The target is a carrier domain-containing protein from Actinomycetes.

Target sequence: MTQIETIKQFVLDQFLPDVSASDLADDYDLVDGGVVDSLGLLKLLAWLEDEFGLPVDDIELAPETFRTIEAIDAFVASNVPAKAG

Starting minibinder sequence: SPEDEEFIPMLIRELAIAYGIPDSKYEEFAEKMEKFILSKTPNPLFLGFAENLQLLKESLKKAREVKKELQ

Here is the predicted structure of the unmutated complex.
């Protein structure tokens, strides 16, 4: 699966288990739509760190970063080290 | 309400799961995390999205620090 597909599937599995990937637009507002709440954000950040090596301690978080699947994907792509080893 | 009073314990439990805090250390972990979270806000449920992101980032960082202290 591509990175964006992987991120989208996590969001569906955790927060929208009855919704298929084709039914969630990548630009859907997850915050205003009530999909991700405070505990959801915790789960998402911890998962992004574990799955992609996102350096959560060292990055600046902005309100728009986690608003949509597209934004999350772009943020991971911009902030994951290009070379792990 | 009872749901509001459960939020901080639920957040701390999710942090403990995320960082693999053993049951034998949970009470000490939870005490330190609760003190930290309440120092940031008395009521996390009323935070907007940006404030929630900041609190969660700081809480994840603090949880890692507390995990190291407990080891």
């Amino acid at each position: 699966m591509t990175q964006i597909e992987t991120i989208k599937q996590f969001v569906l599995d955790q927060f929208l288990p009855d919704v298929s990937a084709s039914d969630l637009a990548d630009d859907y507002d997850l915050v205003d739509g009530g999909v991700v709440d405070s505990l959801g954000l915790l789960k998402l950040l911890a998962w992004l760190e574990d799955e992609f090596g996102l350096p959560v301690d060292d990055i600046e978080l902005a309100p728009e970063t986690f608003r949509t699947i597209e934004a999350i994907d772009a943020f991971v792509a911009s902030n994951v080290p290009a070379k792990a080893g | 309400s009872p749901e509001d009073e459960e939020f901080i314990p639920m957040l701390i439990r999710e942090l403990a799961i995320a960082y693999g805090i053993p049951d034998s250390k949970y009470e000490e972990f939870a005490e330190k995390m609760e003190k930290f979270i309440l120092s940031k806000t008395p009521n996390p449920l009323f935070l907007g999205f940006a404030e929630n992101l900041q609190l969660l980032k700081e809480s994840l960082k603090k949880a890692r620090e507390v995990k190291k202290e407990l080891q």

All structures and binding outcomes here are computed predictions, not laboratory measurements.

What happens when the starting binder receives p.Phe7Tyr, p.Leu15Pro, p.Leu56Phe and p.Lys61Arg? Its Phe7 touches target Ser38 and Leu39, its Leu15 and Leu56 share target Leu42, and its Lys61 meets target Asp57.

Prediction: Modelled affinity is lower, so the parent sequence, meaning the best design so far, stays unchanged. No reliable pose emerges. Proline may disrupt binder helix 1, though this step cannot isolate it.

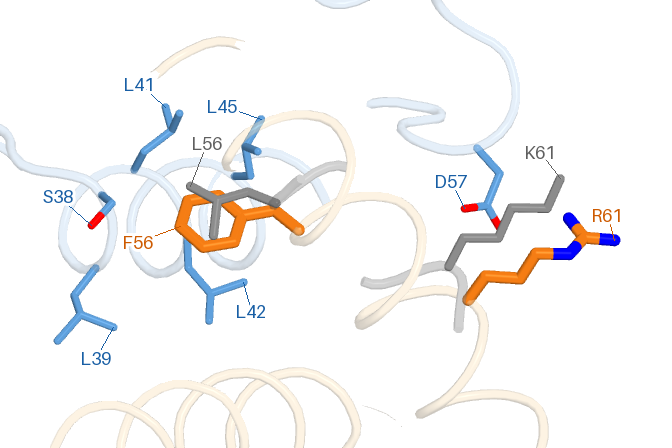
Changes p.Leu56Phe and p.Lys61Arg near target Leu42 and Asp57, with old side chains gray, new ones orange and target residues blue. Throughout, dashed lines are the polar contacts of just the one model drawn; the description keeps to bonds found in a majority of the models.

How does p.Tyr19Glu fare, where the binder's tyrosine only grazes target Glu49?

Prediction: Computed binding is about the same, and tyrosine stays. Glutamate finds no steady partner, and binder Leu60 loses target Leu45. The tyrosine probably contributes little in this parent.

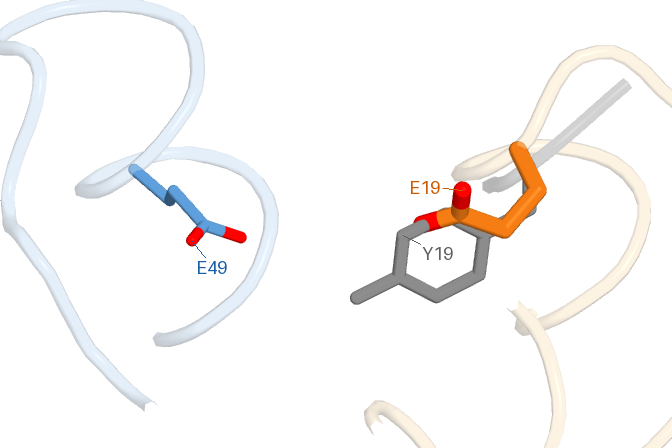
Change p.Tyr19Glu beside target Glu49.

What follows from p.Ala50Leu, which enlarges a binder residue resting on target Pro63?

Prediction: The predicted effect is neutral, and alanine remains. Leucine touches the same proline, so its extra bulk apparently adds little.

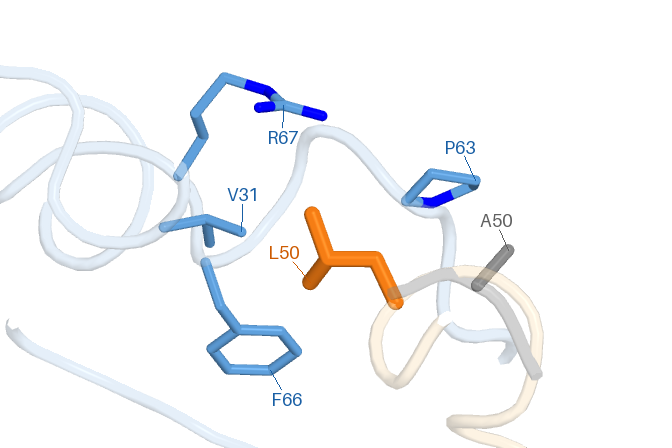
Change p.Ala50Leu near target Pro63 and Phe66.

What about p.Glu14Ile, p.Leu15Phe, p.Phe49Gln and p.Lys61Thr? Binder Glu14 and Leu15 touch target Leu42, binder Phe49 covers target Val31, Leu41 and Pro63, and binder Lys61 meets target Asp57.

Prediction: This variant is predicted to bind more weakly and is dropped. Its placement is uncertain, so contacts cannot explain the loss.

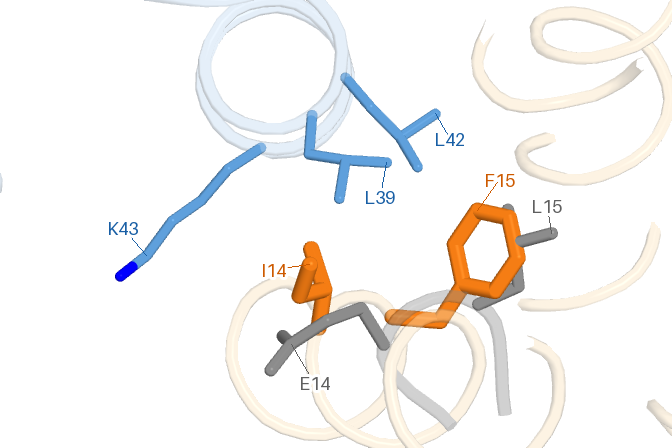
Changes p.Glu14Ile and p.Leu15Phe near target Leu42 and Lys43.

How do p.Tyr19Phe, p.Phe49Glu, p.Ala50Lys and p.Arg64Lys combine? The binder's tyrosine brushes target Glu49, its phenylalanine and alanine share target Pro63, and its arginine forms salt bridges with target Glu49 and Asp57.

Prediction: Modelled affinity barely moves, and the parent sequence stands. Binder Phe19 reaches target Val56, binder Glu49 only skims target Val31, and binder Lys50 lacks a steady contact. Binder Lys64 touches target Asp57 without a salt bridge. Gains and losses may cancel.

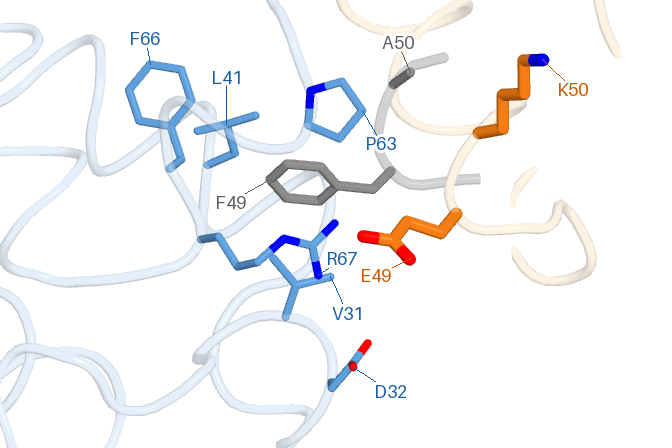
Changes p.Phe49Glu and p.Ala50Lys near target Val31 and Pro63.

What results from p.Met10Phe, p.Phe49Trp, p.Leu60Gly and p.Arg64Ala? The outgoing binder residues contact, respectively, target Leu39, the patch around target Pro63, target Leu42 and Leu45, and target Glu49 and Asp57.

Prediction: The combination is inferior by the score and is discarded. No dependable pose is available, but glycine could both remove packing and loosen binder helix 3.

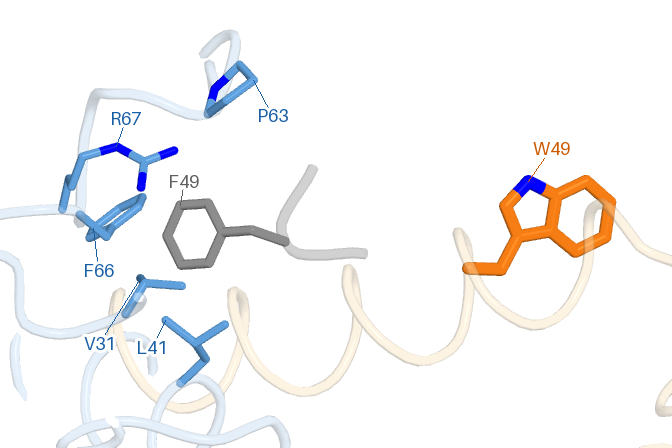
Change p.Phe49Trp, laid onto the earlier pose, near target Val31 and Pro63.

Where do p.Glu14Asp, p.Tyr19Met, p.Leu56Lys and p.Lys61Gly lead? Binder Leu56 lies against target Ser38, Leu41 and Leu42, while the others touch target Leu42, Glu49 (faintly) and Asp57.

Prediction: The predicted effect is negative, so none is kept. The pose is unresolved, though placing charged lysine against target leucines is one plausible cost.

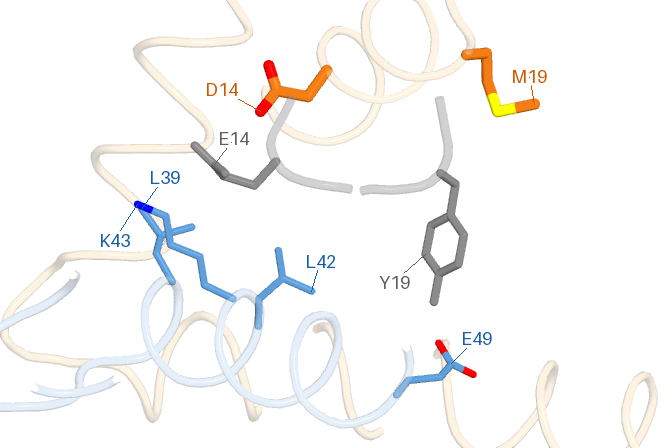
Changes p.Glu14Asp and p.Tyr19Met, laid onto the earlier pose, near target Leu42 and Glu49.

What do p.Phe7Asn, p.Phe49Leu, p.Lys57Tyr and p.Lys61His do? The binder's phenylalanines cover patches around target Leu39 and Pro63, and its Lys61 meets target Asp57. Its Lys57 touches target Val56 and Leu61 and hydrogen-bonds to the backbone of target Ile59.

Prediction: Weaker binding is predicted, and the variant is set aside. Without a trustworthy pose, lost aromatic packing and a lost hydrogen bond are only candidate explanations.

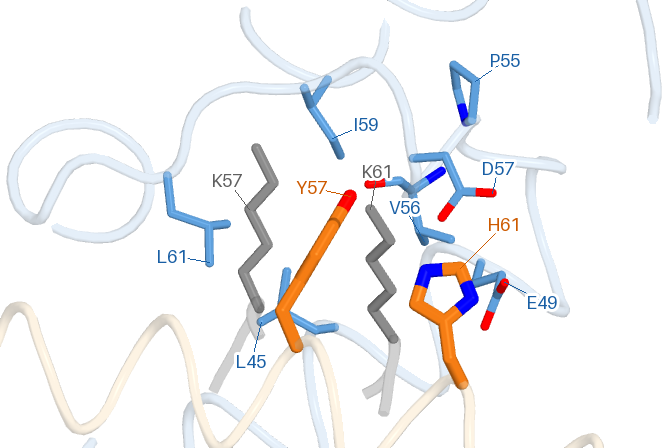
Changes p.Lys57Tyr and p.Lys61His near target Val56, Asp57 and Ile59.

How does the binder respond to p.Leu15Ile, p.Leu53Trp, p.Leu56Glu and p.Leu60Val? Its Leu53 sits against target Leu41, Pro63 and Phe66, and the other leucines all touch target Leu42.

Prediction: Computed affinity is lower, and the leucines stay. The binder cannot be placed confidently. Glutamate facing a hydrophobic surface may be partly responsible.

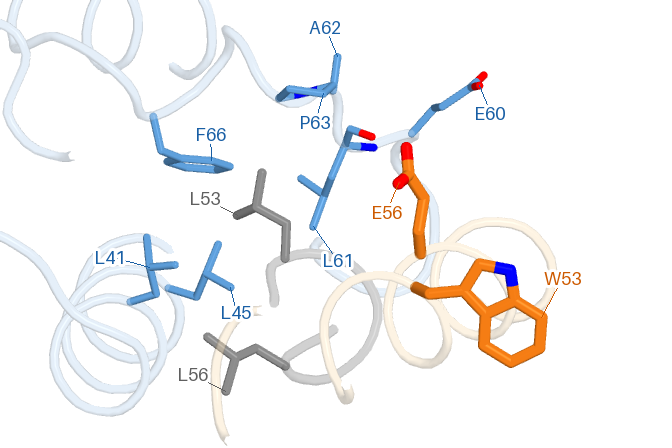
Changes p.Leu53Trp and p.Leu56Glu, laid onto the earlier pose, near target Leu41 and Phe66.

What does p.Leu53Phe do alone, replacing the binder leucine against target Leu41, Pro63 and Phe66?

Prediction: It is roughly level by the score and is not adopted. Its pose is uncertain, leaving open whether the ring fits.

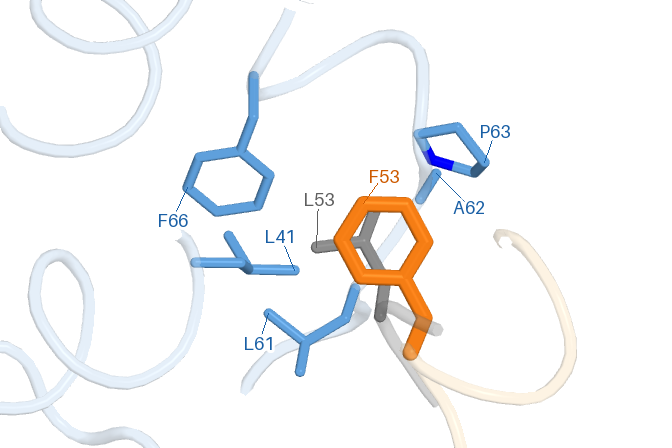
Change p.Leu53Phe near target Leu41, Pro63 and Phe66.

What is the effect of p.Leu60Met in binder helix 3, where leucine contacts target Leu42 and Leu45?

Prediction: The variant is predicted to bind more tightly and becomes the parent sequence. Methionine keeps those contacts and adds target Ala46 and Val56, while binder Asn52 gains target Ser38. A longer, flexible side chain probably fills this hydrophobic site more fully.

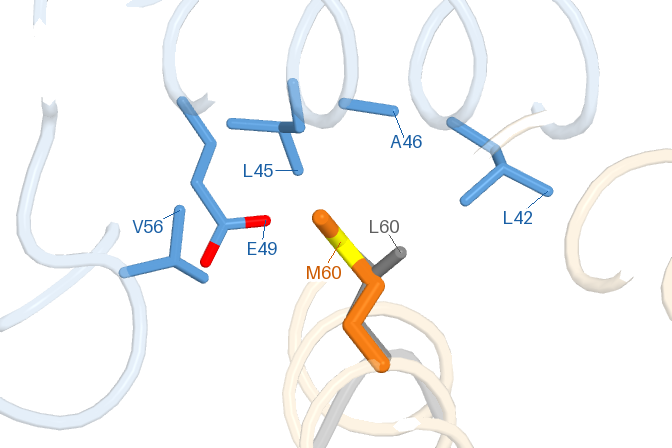
Change p.Leu60Met among target Leu42, Leu45, Ala46 and Val56.

What comes of reversing a charge with p.Glu14Arg, where the binder's glutamate now touches target Leu42 and Lys43?

Prediction: Expected affinity is lower, so glutamate is retained. No reliable pose emerges, but arginine may be repelled by target Lys43.

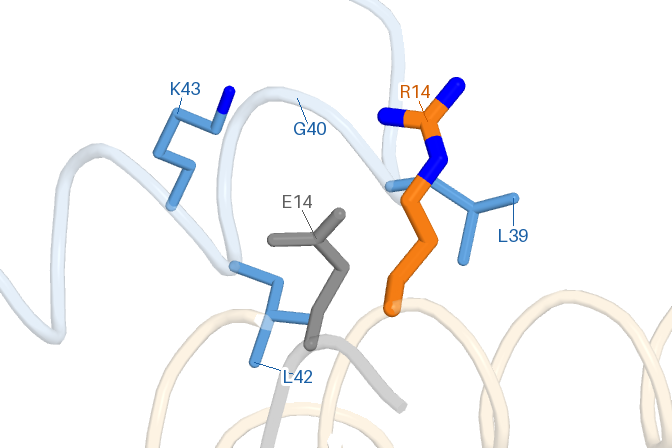
Change p.Glu14Arg near target Leu42 and Lys43.

How do p.Met10Ala, p.Leu11Ser, p.Asn52Met and p.Arg64Lys fare together? Binder Met10 and Leu11 touch target Leu39, with the leucine also reaching target Leu42. Binder Asn52 hydrogen-bonds to target Ser38, and binder Arg64 pairs with target Glu49 and Asp57.

Prediction: Modelled affinity is much higher, and all four changes carry forward. Binder Ala10 still touches target Leu39, binder Met52 rests on target Ser38, and binder Lys64 preserves the salt bridges. Binder Ser11 only brushes the target leucines. Elsewhere, binder Leu56 gains target Leu45 and binder Glu14 loses target Leu42. These contacts do not clearly explain so large a gain.

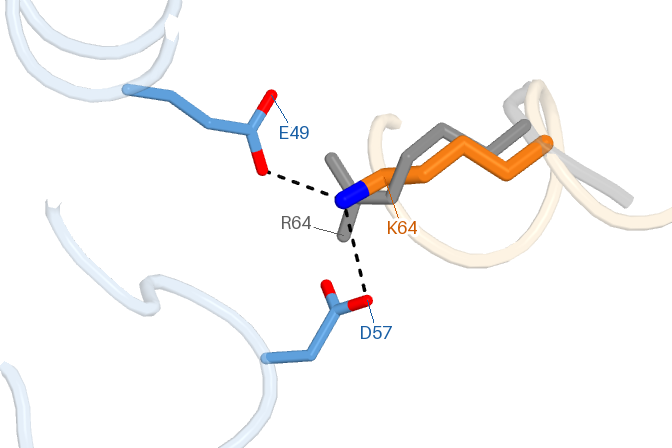
Change p.Arg64Lys beside target Glu49 and Asp57.

What if p.Ser11Leu follows, replacing the binder serine that skims target Leu39 and Leu42?

Prediction: The modelled interface improves, giving a new parent sequence. Leucine settles against both target residues, probably burying hydrophobic surface that serine leaves exposed. The previous step's gain therefore seems to come from among its other three changes.

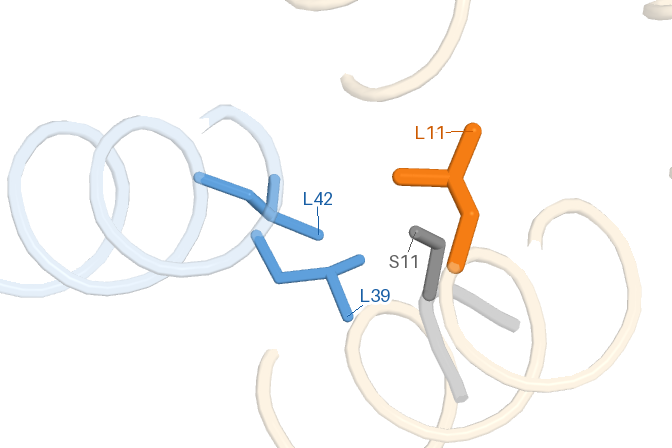
Change p.Ser11Leu beside target Leu39 and Leu42.

What happens with p.Pro9Lys, p.Ala18Leu, p.Glu34Thr and p.Phe46Ser? Binder Ala18 lightly touches target Ala46, and the others have no lasting target contact.

Prediction: The predicted effect is strongly negative, and nothing is kept. Binder Leu18 presses on target Leu42 and Ala46, while binder Tyr19 loses the hydrogen bond it makes to target Glu49 in the parent. Crowding is possible, but the other changes could also disturb the binder's fold.

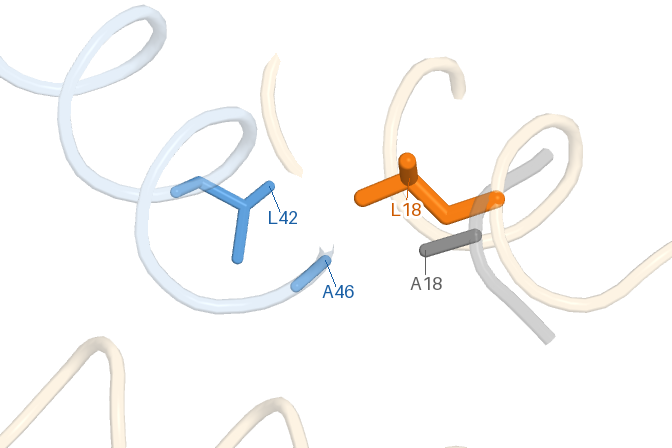
Change p.Ala18Leu near target Leu42 and Ala46.

What do p.Glu14Asp, p.Leu15Glu, p.Tyr19Met and p.Leu56Arg yield? The binder's glutamate touches target Lys43, both leucines contact target Leu42, and the tyrosine hydrogen-bonds to target Glu49.

Prediction: Far inferior by the score, this variant is dropped. Its pose is unreliable, but charges replacing leucines around target Leu42 are a likely burden.

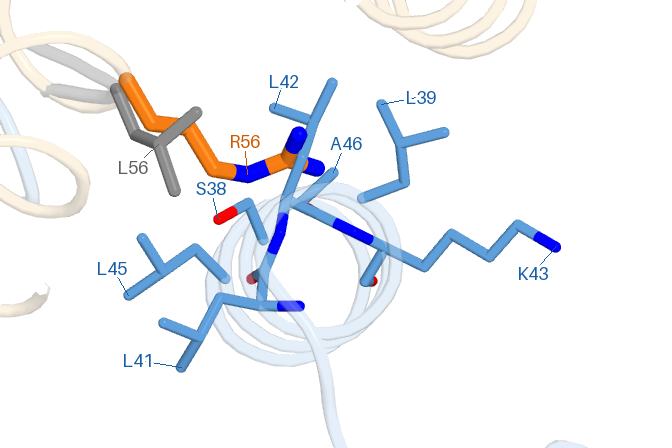
Change p.Leu56Arg, laid onto the earlier pose, near target Leu41 and Leu42.

How does p.Leu56Tyr perform alone, where the binder's leucine lies against target Leu41 and Leu42?

Prediction: The modelled interface deteriorates sharply, so leucine stays. Tyrosine contacts target Leu39, Leu42, Lys43 and Ala46, but binder Leu11, Met52 and Leu53 lose target Leu39, Ser38 and Leu61, respectively. The larger ring seems to shift the binder at its neighbours' expense.

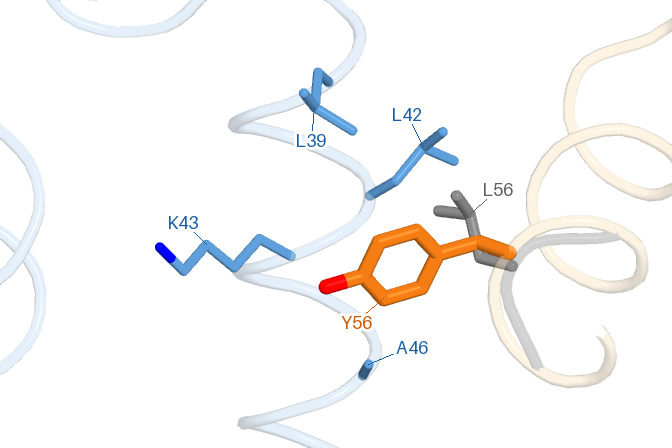
Change p.Leu56Tyr near target Leu39, Leu42 and Lys43, with the old binder laid onto the new pose.

And p.Met60Tyr, where the binder's methionine spans target Leu42, Leu45, Ala46 and Val56?

Prediction: Binding is predicted to be far weaker, and methionine remains. Tyrosine keeps only target Val56. Binder Leu53 gains target Ala62 and Pro63, but other contacts vanish, including binder Tyr19's hydrogen bond. A rigid ring probably cannot follow methionine into this site.

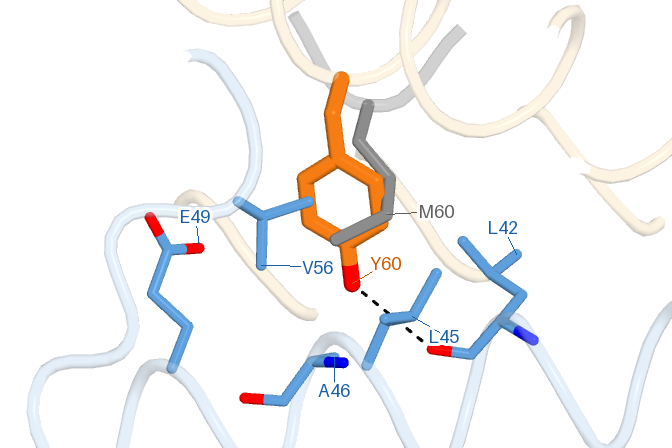
Change p.Met60Tyr near target Leu42, Leu45 and Val56.

What if p.Met60Tyr comes with p.Ala18Val, p.Ala50Leu and p.Lys61Arg? Besides the methionine's site, this step alters binder residues touching target Ala46 (lightly), Pro63 and Asp57.

Prediction: Computed affinity is much lower, and the parent sequence stands. No dependable pose results. Tyrosine is a likely contributor, given its effect alone.

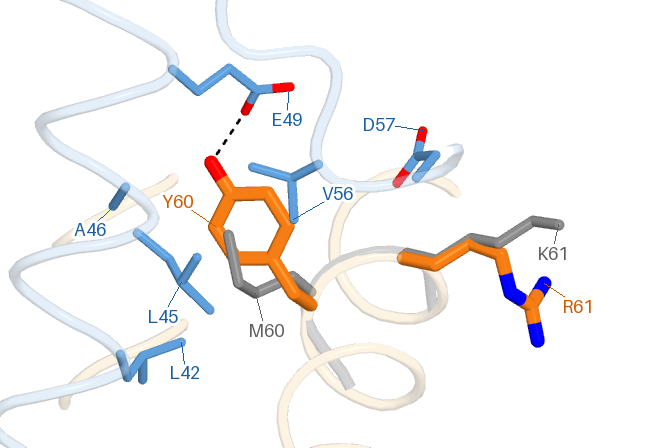
Changes p.Met60Tyr and p.Lys61Arg near target Leu45, Val56 and Asp57.

The best design overall carries p.Met10Ala, p.Asn52Met, p.Leu60Met and p.Arg64Lys, with binder Leu11 restored. It has a confidently modelled interface and is predicted to bind far more tightly than the start.

Final sequence: SPEDEEFIPALIRELAIAYGIPDSKYEEFAEKMEKFILSKTPNPLFLGFAEMLQLLKESMKKAKEVKKELQ

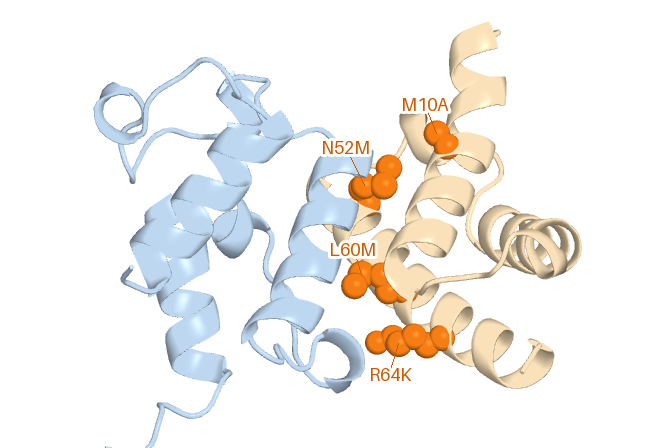
The final complex, with the target pale blue, the binder pale orange and side chains that differ from the start as orange spheres.

The predictions favor a binder whose helices 1 and 3 cover the hydrophobic surface around target Leu39, Leu41, Leu42 and Leu45 with nonaromatic, nonpolar side chains. Single changes best support leucine at binder positions 11 and 56 and methionine at 60. Binder Phe7, Leu15, Phe49 and Leu53 extend the packing, although Phe49 is replaced in one combination without net cost. Binder Ala10, Met52 and Lys64 are favored only as a group.

Around this core, the models favor complementary polar partners: binder Glu14 beside target Lys43, binder Tyr19 bonded to target Glu49, binder Lys57 bonded to the backbone of target Ile59, and binder Lys64 paired with target Glu49 and Asp57. They disfavor tyrosine at binder positions 56 and 60 and arginine at 14. Charged residues at binder position 56 also look unfavorable, though that evidence comes only from combined changes.